Client: The target is shikimate kinase from Helicobacter anatolicus, possibly one domain of it, and the starting binder is a nanobody. Numbering runs sequentially along each chain.

Target sequence: MCNNLVLIGFMGSGKSTIGKKLSTLLDYKFIDSDCFIEKKEGRKISEIFQTNGEKYFRNLEKEFIQSHRQNSYSVIATGGGMPIYNDITQMGYIIYLKADFNIIQKRIEDSHTRPLFADLNKAYALFLQRQKIYEKTCNLIINANNPLQKILQDIMLQIKTNQNNKS

Starting nanobody: QVKLQQSGGGLVQPGGSLRLSCAASESISIIVEAGWYRQAPGNQRELVATILIDDRTNYADSVKGRFTISRDNAKNTVYLQMNNLEPGDTAVYYCNLEKDPYENLSIRYWGQGTQVTVSS

Predicted structure:
């Protein structure tokens, strides 16, 4: 695969963890879009929203997408909102890490690094709507309910199959 | 920033009807929730109705059966149909939208308010 691999999915789907391991297996660079933006800005994304607001953050996302088009060998983990608010198709081959809501909820609760859902009804409604967008945007759906090693095996098999079909 | 432009208020007799509109400057198909709140002089702002992204609705007890919240994604507009109005419905009505623009970060945007007056 000579294009970027772009991971999308709802928060808690494992994009960063899976992306890091995948990049090692492929000898690709690993880029986390949220980390990249935070490093460039010198502050957390939550602070960016507090100080400069949503439009400013959307522009940072557009700049990230523009600078990471299909011209590098990278695995890119995206923030959950990036595919919702932007056209990301120019960044590479898009892999949707699809997990059930209860699995995502448990992963967020267990991680202690992300805010808990304040209203489960709202969160579930948002999850279902965003799932539709991720499915429409992606080139490949991967079952992210599985253990990490199975997820990686599934991705590697599908990428290899896609390369053989092109040759 | 989402901008909300309200219209449709005014003066009406008891038993009458009004339809409030709230036009958004951005798509409402990907919002979390839209709602209507109202505030009478000397009172706290109170919830009237909400509609979720999946079209589930919730209403204050005082307006159930009389008011209907709806949305038109093609027009980026949220509506409040108010029927059988009573003097107690007199208030400034505010629409609001809730977005989650970044992973579990809720942001609310408010309209400018629209006066509804129900007079005998």
């Amino acid at each position: 695969m000579c294009n970027n691999l772009v991971l999308i999915g709802f928060m808690g789907s494992g994009k960063s963890t899976i992306g890091k391991k995948l990049s090692t297996l492929l000898d690709y660079k690993f880029i986390d879009s949220d980390c990249f933006i935070e490093k460039k800005e010198g502050r957390k994304i939550s602070e960016i929203f507090q100080t400069n607001g949503e439009k400013y953050f959307r522009n940072l996302e557009k700049e990230f997408i523009q600078s990471h088009r299909q011209n590098s060998y990278s695995v890119i983990a995206t923030g959950g909102g990036m595919p919702i608010y932007n056209d990301i198709t120019q960044m590479g081959y898009i892999i949707y890490l699809k997990a059930d809501f209860n699995i995502i909820q448990k992963r967020i609760e267990d991680s202690h690094t992300r805010p808990l859902f304040a209203d489960l009804n709202k969160a579930y409604a948002l999850f279902l709507q965003r799932q539709k967008i991720y499915e429409k945007t992606c080139n490949l759906i991967i079952n992210a309910n599985n253990p990490l090693q199975k997820i990686l095996q599934d991705i590697m098999l599908q990428i290899k199959t896609n390369q053989n079909n092109k040759s | 920033q989402v901008k909300l432009q309200q219209s449709g208020g005014g003066l009406v007799q008891p038993g009458g009807s009004l339809r409030l509109s709230c036009a958004a400057s951005e798509s409402i198909s990907i919002i979390v929730e839209a709602g209507w709140y109202r505030q009478a002089p000397g009172n706290q702002r109170e919830l009237v109705a909400t509609i979720l992204i999946d079209d589930r609705t919730n209403y204050a007890d005082s307006v159930k059966g009389r008011f209907t919240i709806s949305r038109d994604n093609a027009k980026n507009t949220v509506y409040l149909q108010m029927n059988n109005l009573e003097p107690g419905d007199t208030a400034v009505y505010y629409c609001n939208l809730e977005k989650d623009p970044y992973e579990n970060l809720s942001i609310r945007y408010w309209g400018q308010g629209t006066q509804v007056t129900v007079s005998s």

Structures and rankings alike are computed here, not measured, so whether any design really binds is unknown. The first design carries L52N+Y102R, one mutation in CDR2 and one in CDR3. What do they do?

Consultant: The pair ranks far worse, and the starting design remains the incumbent. In the starting design, the binder's L52 lies against target K122, while its Y102 sits among target D34, I45, F49 and F57 and hydrogen-bonds to D34. With N52 and R102 the model finds no dependable placement, so no new contacts can be read. Probably a charged chain suits the greasy, aromatic surroundings of 102 less well than a tyrosine ring, though the pair doesn't show which mutation does the damage.

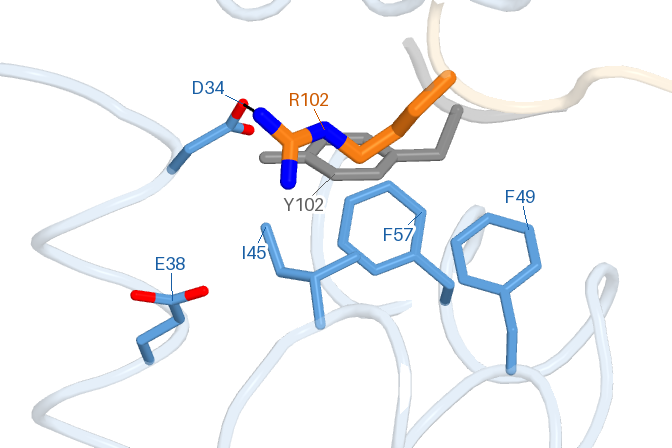
Y102R, with the old side chain in gray, the new one in orange and target residues D34, E38, I45, F49 and F57 in blue. The close-ups each come from a single predicted structure, whose polar contacts are dashed; some don't hold up in repeat predictions, and the text doesn't count them.

Client: And P101Y+Y102K, two neighbors in CDR3?

Consultant: The calculation strongly disfavors this design, so nothing is carried forward. The binder's P101 starts out against target F49 and E54, with its backbone hydrogen-bonded to R58; Y102 has the contacts just described. Neither replacement gets a trustworthy pose. Lysine, like arginine, gives up the aromatic ring at 102, which may be part of the trouble, but the bulkier Y101 could equally be to blame.

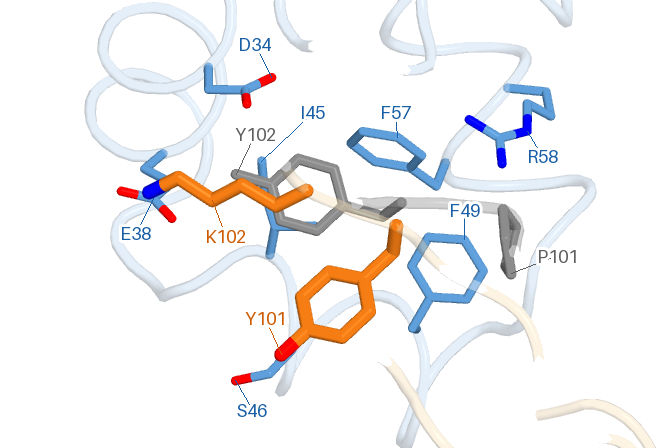
P101Y and Y102K beside target residues D34, E38, I45, S46, F49, F57 and R58.

Client: Next is D100N+E103K, also in CDR3. Both remove a negative charge, and the second adds a positive one.

Consultant: This design ranks better and becomes the incumbent, with both mutations kept. N100 still touches target L126, and its backbone still bonds to R130; it also gains contact with F117. E103 had salt bridges with target K15 and R114 and a hydrogen bond to the backbone of G80, but sat close to the like-charged D34. K103 keeps only the contact with M11. Relief from the repulsion at D34 may help, yet the contacts given up mean the gain isn't fully explained. Elsewhere, Y102 loses its hydrogen bond to D34.

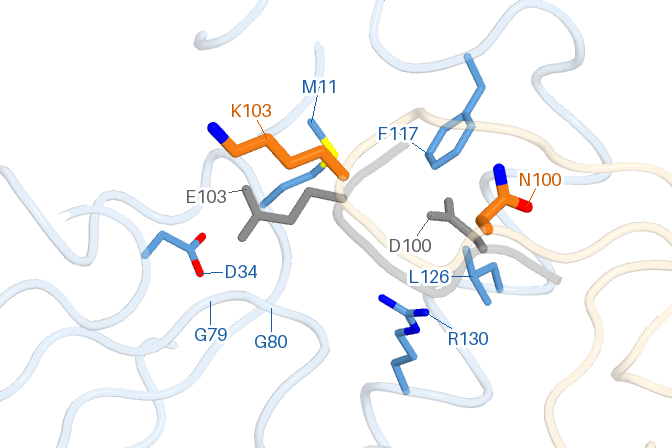
D100N and E103K with target residues M11, D34, G79, G80, F117, L126 and R130.

Client: On that incumbent, what about I53F+K99T? One is in CDR2, the other in CDR3.

Consultant: It is predicted to be very harmful, and the incumbent stands. The binder's I53 nestles against target A125, L126 and Q129, and K99 forms a salt bridge with E54. The modelled complex loses its definition with F53 and T99. Threonine has no charge to offer E54, a likely handicap, but the larger ring at 53 arrives at the same time, so the blame can't be divided.

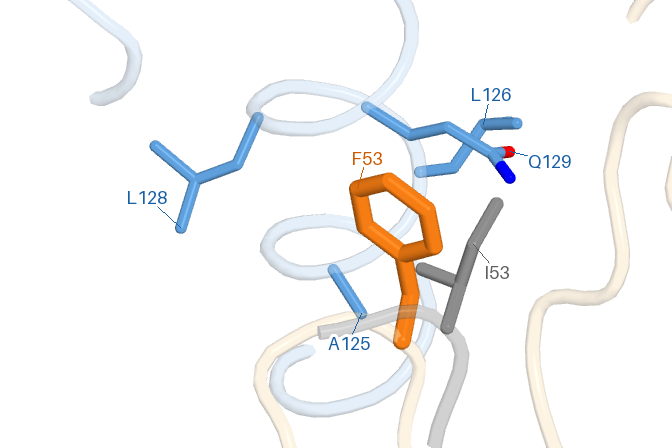
I53F at target residues A125, L126, L128 and Q129.

Client: L52R+D54G changes two CDR2 positions. How does it fare?

Consultant: Far worse than the incumbent, which is retained. In the incumbent, both L52 and D54 rest against target A125. The variant has no reliable pose, so the fate of those contacts is unknown. One plausible problem is charge: R52 would come near target K122, also positive. Glycine, meanwhile, has no side chain with which to replace D54's contact.

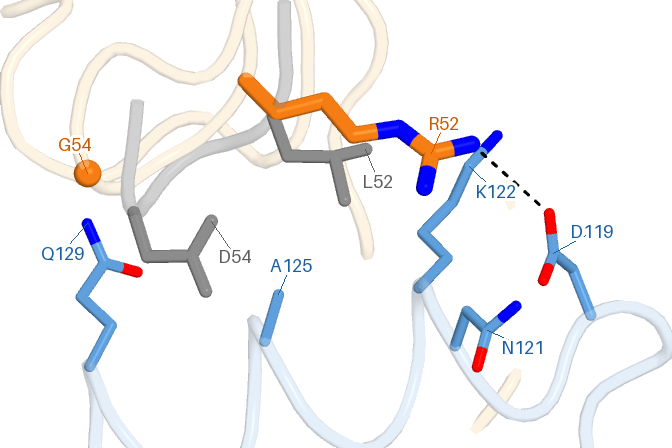
L52R and D54G near target residues D119, N121, K122, A125 and Q129.

Client: Then V32Y+D54R, joining CDR1 and CDR2?

Consultant: The calculation disfavors it heavily, and neither mutation is kept. The binder's V32 touches target K122, and D54 touches A125. Once Y32 and R54 are in, the interface can't be placed with confidence. Swapping an acid for a base next to K122 probably costs something, but the added bulk at 32 is just as much a suspect.

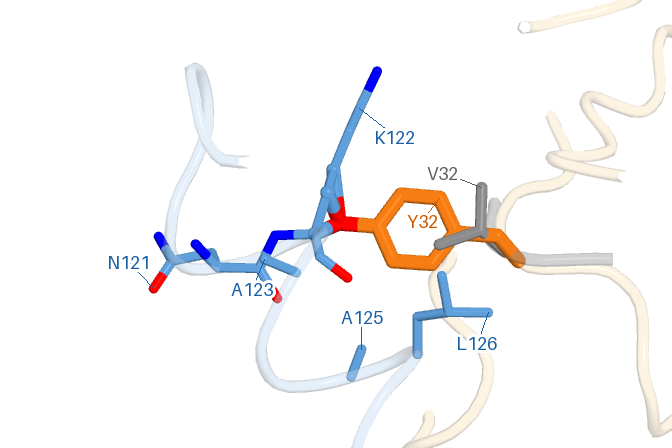
V32Y beside target residues N121, K122, A123, A125 and L126.

Client: P101V is a single mutation in CDR3. What happens there?

Consultant: It is predicted to be helpful, and V101 joins the incumbent. Because it stands alone, the credit is its own. V101 keeps everything P101 had: contact with target F49 and E54, and a backbone hydrogen bond to R58. The visible change is next door, where N100 gains a backbone bond to Y85 and a side-chain bond to R130. Valine's less rigid backbone may let the loop settle better. I53 does lose its contact with L126.

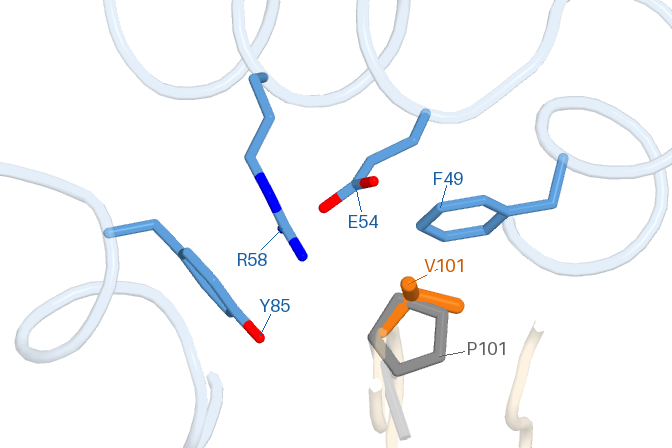
P101V with target residues F49, E54, R58 and Y85.

Client: The next design has four mutations: S29N in CDR1, D54W and R56S in CDR2, and N104I in CDR3.

Consultant: It ranks far worse, so the incumbent is unchanged. S29 is only marginally in touch with target Q129, but R56 hydrogen-bonds to both the side chain and the backbone of N121. D54 meets A125, and N104 meets F117. No convincing pose survives the four changes. Serine is probably too short to replace arginine's reach to N121, though any of the others could contribute.

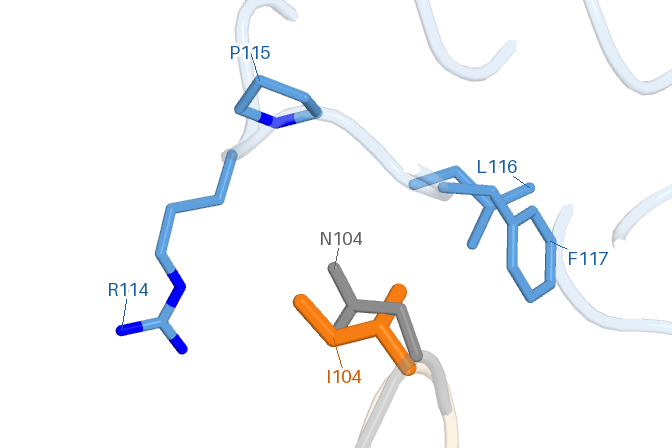
N104I near target residues R114, P115, L116 and F117.

Client: And S29E+K99R+N100L+N104Y, mostly in CDR3?

Consultant: Again the prediction is strongly unfavorable, and none of the four is adopted. K99 pairs with target E54 and lies against Y85. N100 bonds to R130 through both side chain and backbone, bonds to Y85 through its backbone, and touches L126. The variant's pose is too uncertain to show what replaces these. Leucine can't make N100's side-chain hydrogen bond, a likely loss. R99 keeps the positive charge, so charge at 99 is evidently not enough to rescue this combination.

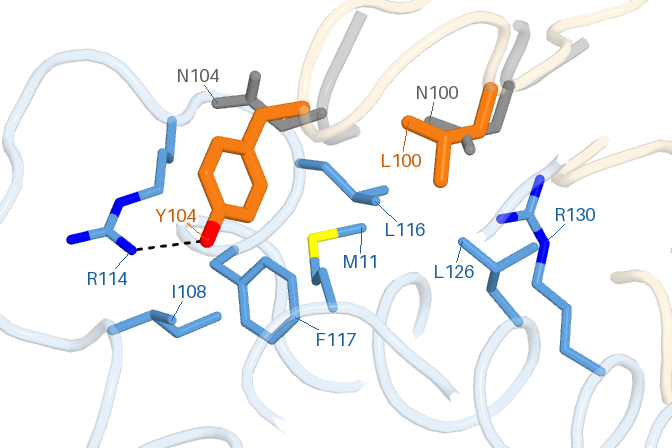
N100L and N104Y with target residues M11, I108, R114, L116, F117, L126 and R130.

Client: What if the same two neighbors both become tyrosine, K99Y+N100Y?

Consultant: That is predicted to be severely harmful; K99 and N100 stay. Tyrosine can't form the salt bridge that K99 has with target E54, and this probably matters. Y100 also puts a much larger side chain where N100 meets L126 and R130. The model gives no firm placement for either ring, so their effects remain tangled.

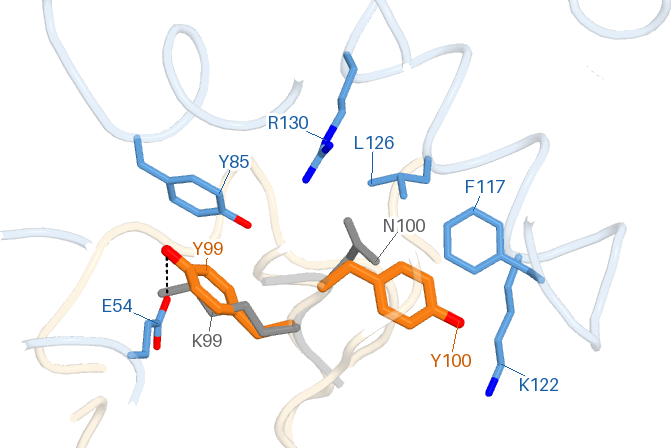
K99Y and N100Y with target residues E54, Y85, F117, K122, L126 and R130.

Client: Now I107Y alone, late in CDR3.

Consultant: It looks harmless, ranking about level with the incumbent, and it isn't carried forward. I107 has no steady contact with the target, whereas the side chain of Y107 hydrogen-bonds to the backbone of F49. Against that, the binder's Y109 loses its hydrogen bond to target E54. One bond gained for one lost may be why the balance hardly moves.

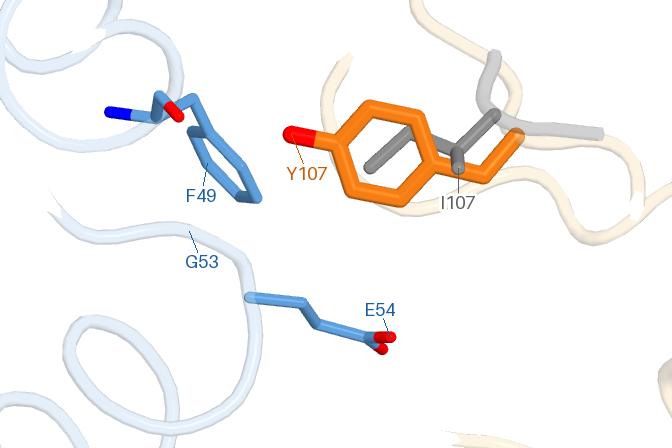
I107Y beside target residues F49, G53 and E54.

Client: Take I53V+R56I in CDR2 with Y102R+Y109R in CDR3.

Consultant: This set ranks far worse, and the incumbent keeps its place. I53 touches target A125 and Q129, R56 holds N121, Y102 lies on I45 and F49, and Y109 bonds to E54. All four contacts become unreadable as the predicted pose breaks down. Isoleucine can't hydrogen-bond to N121 through its side chain, which is a probable cost. Arginine at 102 is again in a failing design, but again in company.

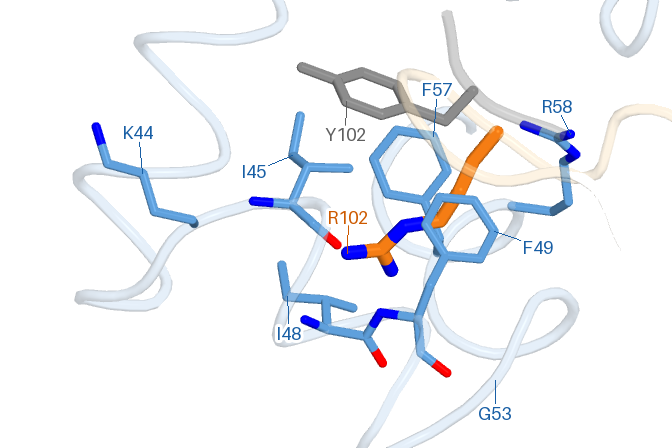
Y102R, laid onto the earlier design's pose, near target residues K44, I45, I48, F49, G53, F57 and R58.

Client: E98D+L105F looks conservative: acid for acid, greasy for greasy. Does it hold up?

Consultant: No, it ranks worse, though the pose remains readable, and neither mutation is kept. D98 retains the salt bridge with target K122, and F105 still lies against F49. The only listed loss is elsewhere, where D54 no longer touches A125. The contacts scarcely explain the drop; aspartate's shorter reach may weaken the pairing with K122.

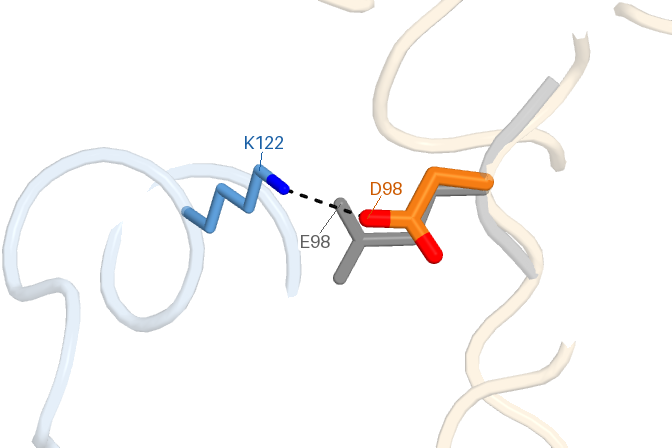
E98D facing target residue K122.

Client: And R56F+K99T+N100H+V101S, spread over CDR2 and CDR3?

Consultant: The calculation rejects it by a wide margin, leaving the incumbent alone. The four original residues hold target N121, E54, R130 and R58 respectively, with V101 also against F49. The variant yields no pose worth interpreting. T99 again lacks the charge to pair with E54, a likely weakness, but four simultaneous changes prevent any firmer assignment.

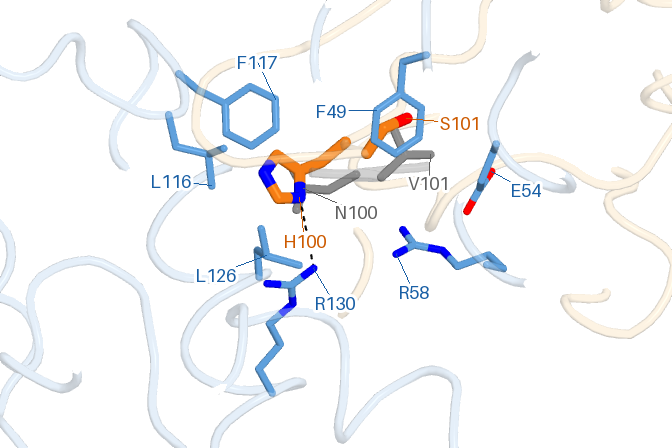
N100H and V101S with target residues F49, E54, R58, L116, F117, L126 and R130.

Client: S29T+K103R is gentler, with one mutation in CDR1 and one in CDR3.

Consultant: Predicted harmless: it ranks about the same, and the incumbent stays as it was. The backbone of T29 forms a hydrogen bond to target Q129, where S29 had only a marginal contact. R103 touches M11 just as K103 does. Since lysine and arginine are both long and positive, their similar behavior is unsurprising.

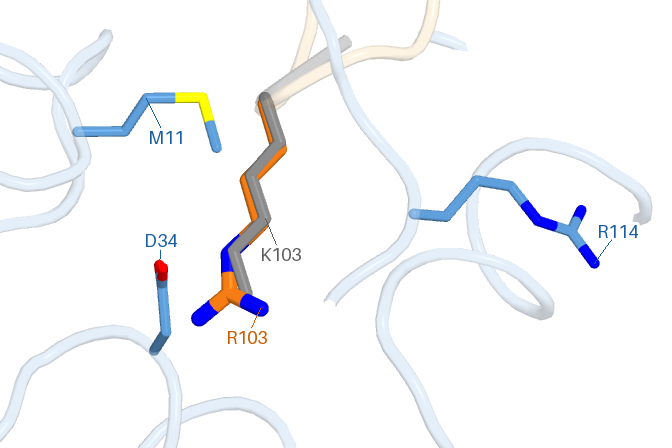
K103R with target residues M11, D34 and R114.

Client: V32L+I53S makes one side chain larger and the other smaller and polar.

Consultant: The pair is favored, and both mutations enter the incumbent. L32 keeps V32's contacts with target K122 and L126 and adds A125. S53 trades I53's greasy contact with A125 for a side-chain hydrogen bond to its backbone, and still touches Q129. The backbones of I30 and I31 also gain hydrogen bonds to Q129. The extra polar bonding probably helps, but the two mutations can't be credited separately.

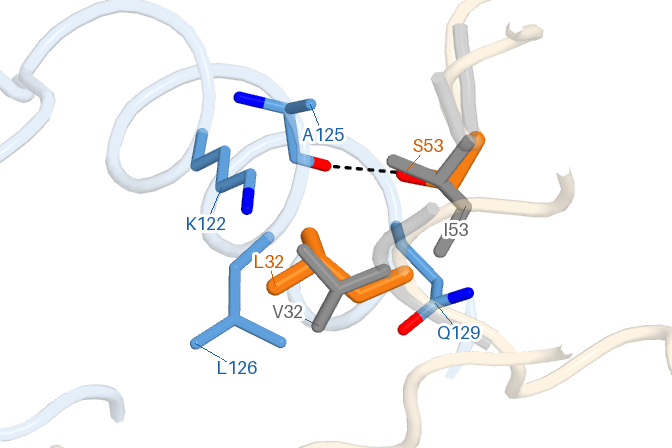
V32L and I53S at target residues K122, A125, L126 and Q129.

Client: What about I30W+I31L in CDR1 with I107Y+R108H in CDR3?

Consultant: This design ranks better, and all four are carried forward. W30 largely gives up I30's contact with target I84 and Y85, and L31 keeps its backbone bond to Q129. Y107 now bonds through its side chain to the backbone of F49 and E54. H108 replaces an arginine that sat near the like-charged K122, and easing that repulsion may help. Y107 was neutral by itself, in an earlier background, so the gain belongs to the set.

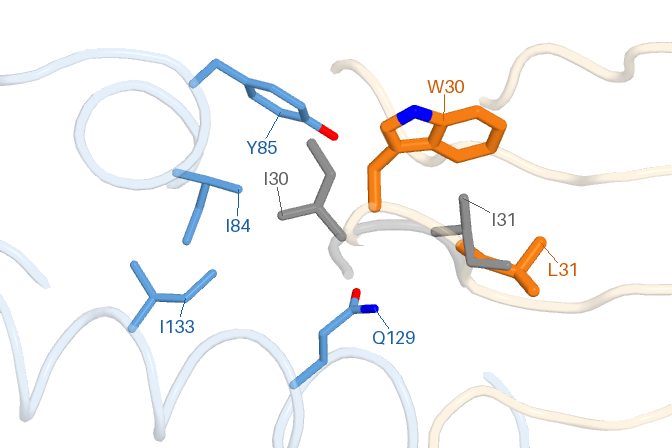
I30W and I31L near target residues I84, Y85, Q129 and I133.

Client: Which design is best overall, and how does it differ from the start?

Consultant: The last one. It carries I30W, I31L, V32L, I53S, D100N, P101V, E103K, I107Y and R108H, and it is predicted to be far better than the starting design, with a confident modelled interface.

Final nanobody: QVKLQQSGGGLVQPGGSLRLSCAASESISWLLEAGWYRQAPGNQRELVATILSDDRTNYADSVKGRFTISRDNAKNTVYLQMNNLEPGDTAVYYCNLEKNVYKNLSYHYWGQGTQVTVSS

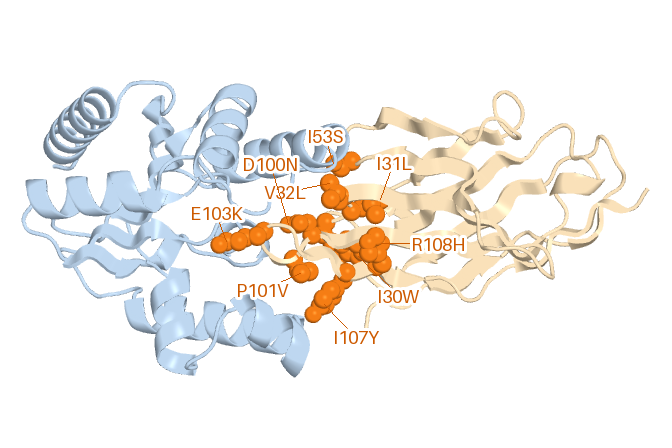
The whole final complex, with the target in pale blue, the binder in pale orange and the side chains changed from the start as orange spheres.

Client: So what does this target want from a binder?

Consultant: The predictions favor opposite charges at two places: acids at binder positions 33 and 98 facing target K122, and lysine at 99 facing E54. Threonine, arginine and tyrosine at 99 all appear in failing designs, though never alone.

Around target F49, they favor an aromatic side chain at 102 and greasy ones at 101 and 105. V101 is the clearest lesson, because it was tested alone. Lysine or arginine at 102 is best avoided, with the caveat that each came with other mutations.

Along the target's 121–129 stretch, leucine suits 52 and 32, small polar serine suits 53, and aspartate at 54 and arginine at 56 are worth keeping. Asparagine suits 100, where larger replacements occur only in failing combinations. At 103, a long positive side chain is preferred to glutamate, within a favored pair. Tyrosine at 107 is at least tolerated.

What to avoid, then, is mismatched charge near K122 or E54, and bulk at 53 or 100. Most of these warnings come from combined mutations, so they are leads to test singly, not rules.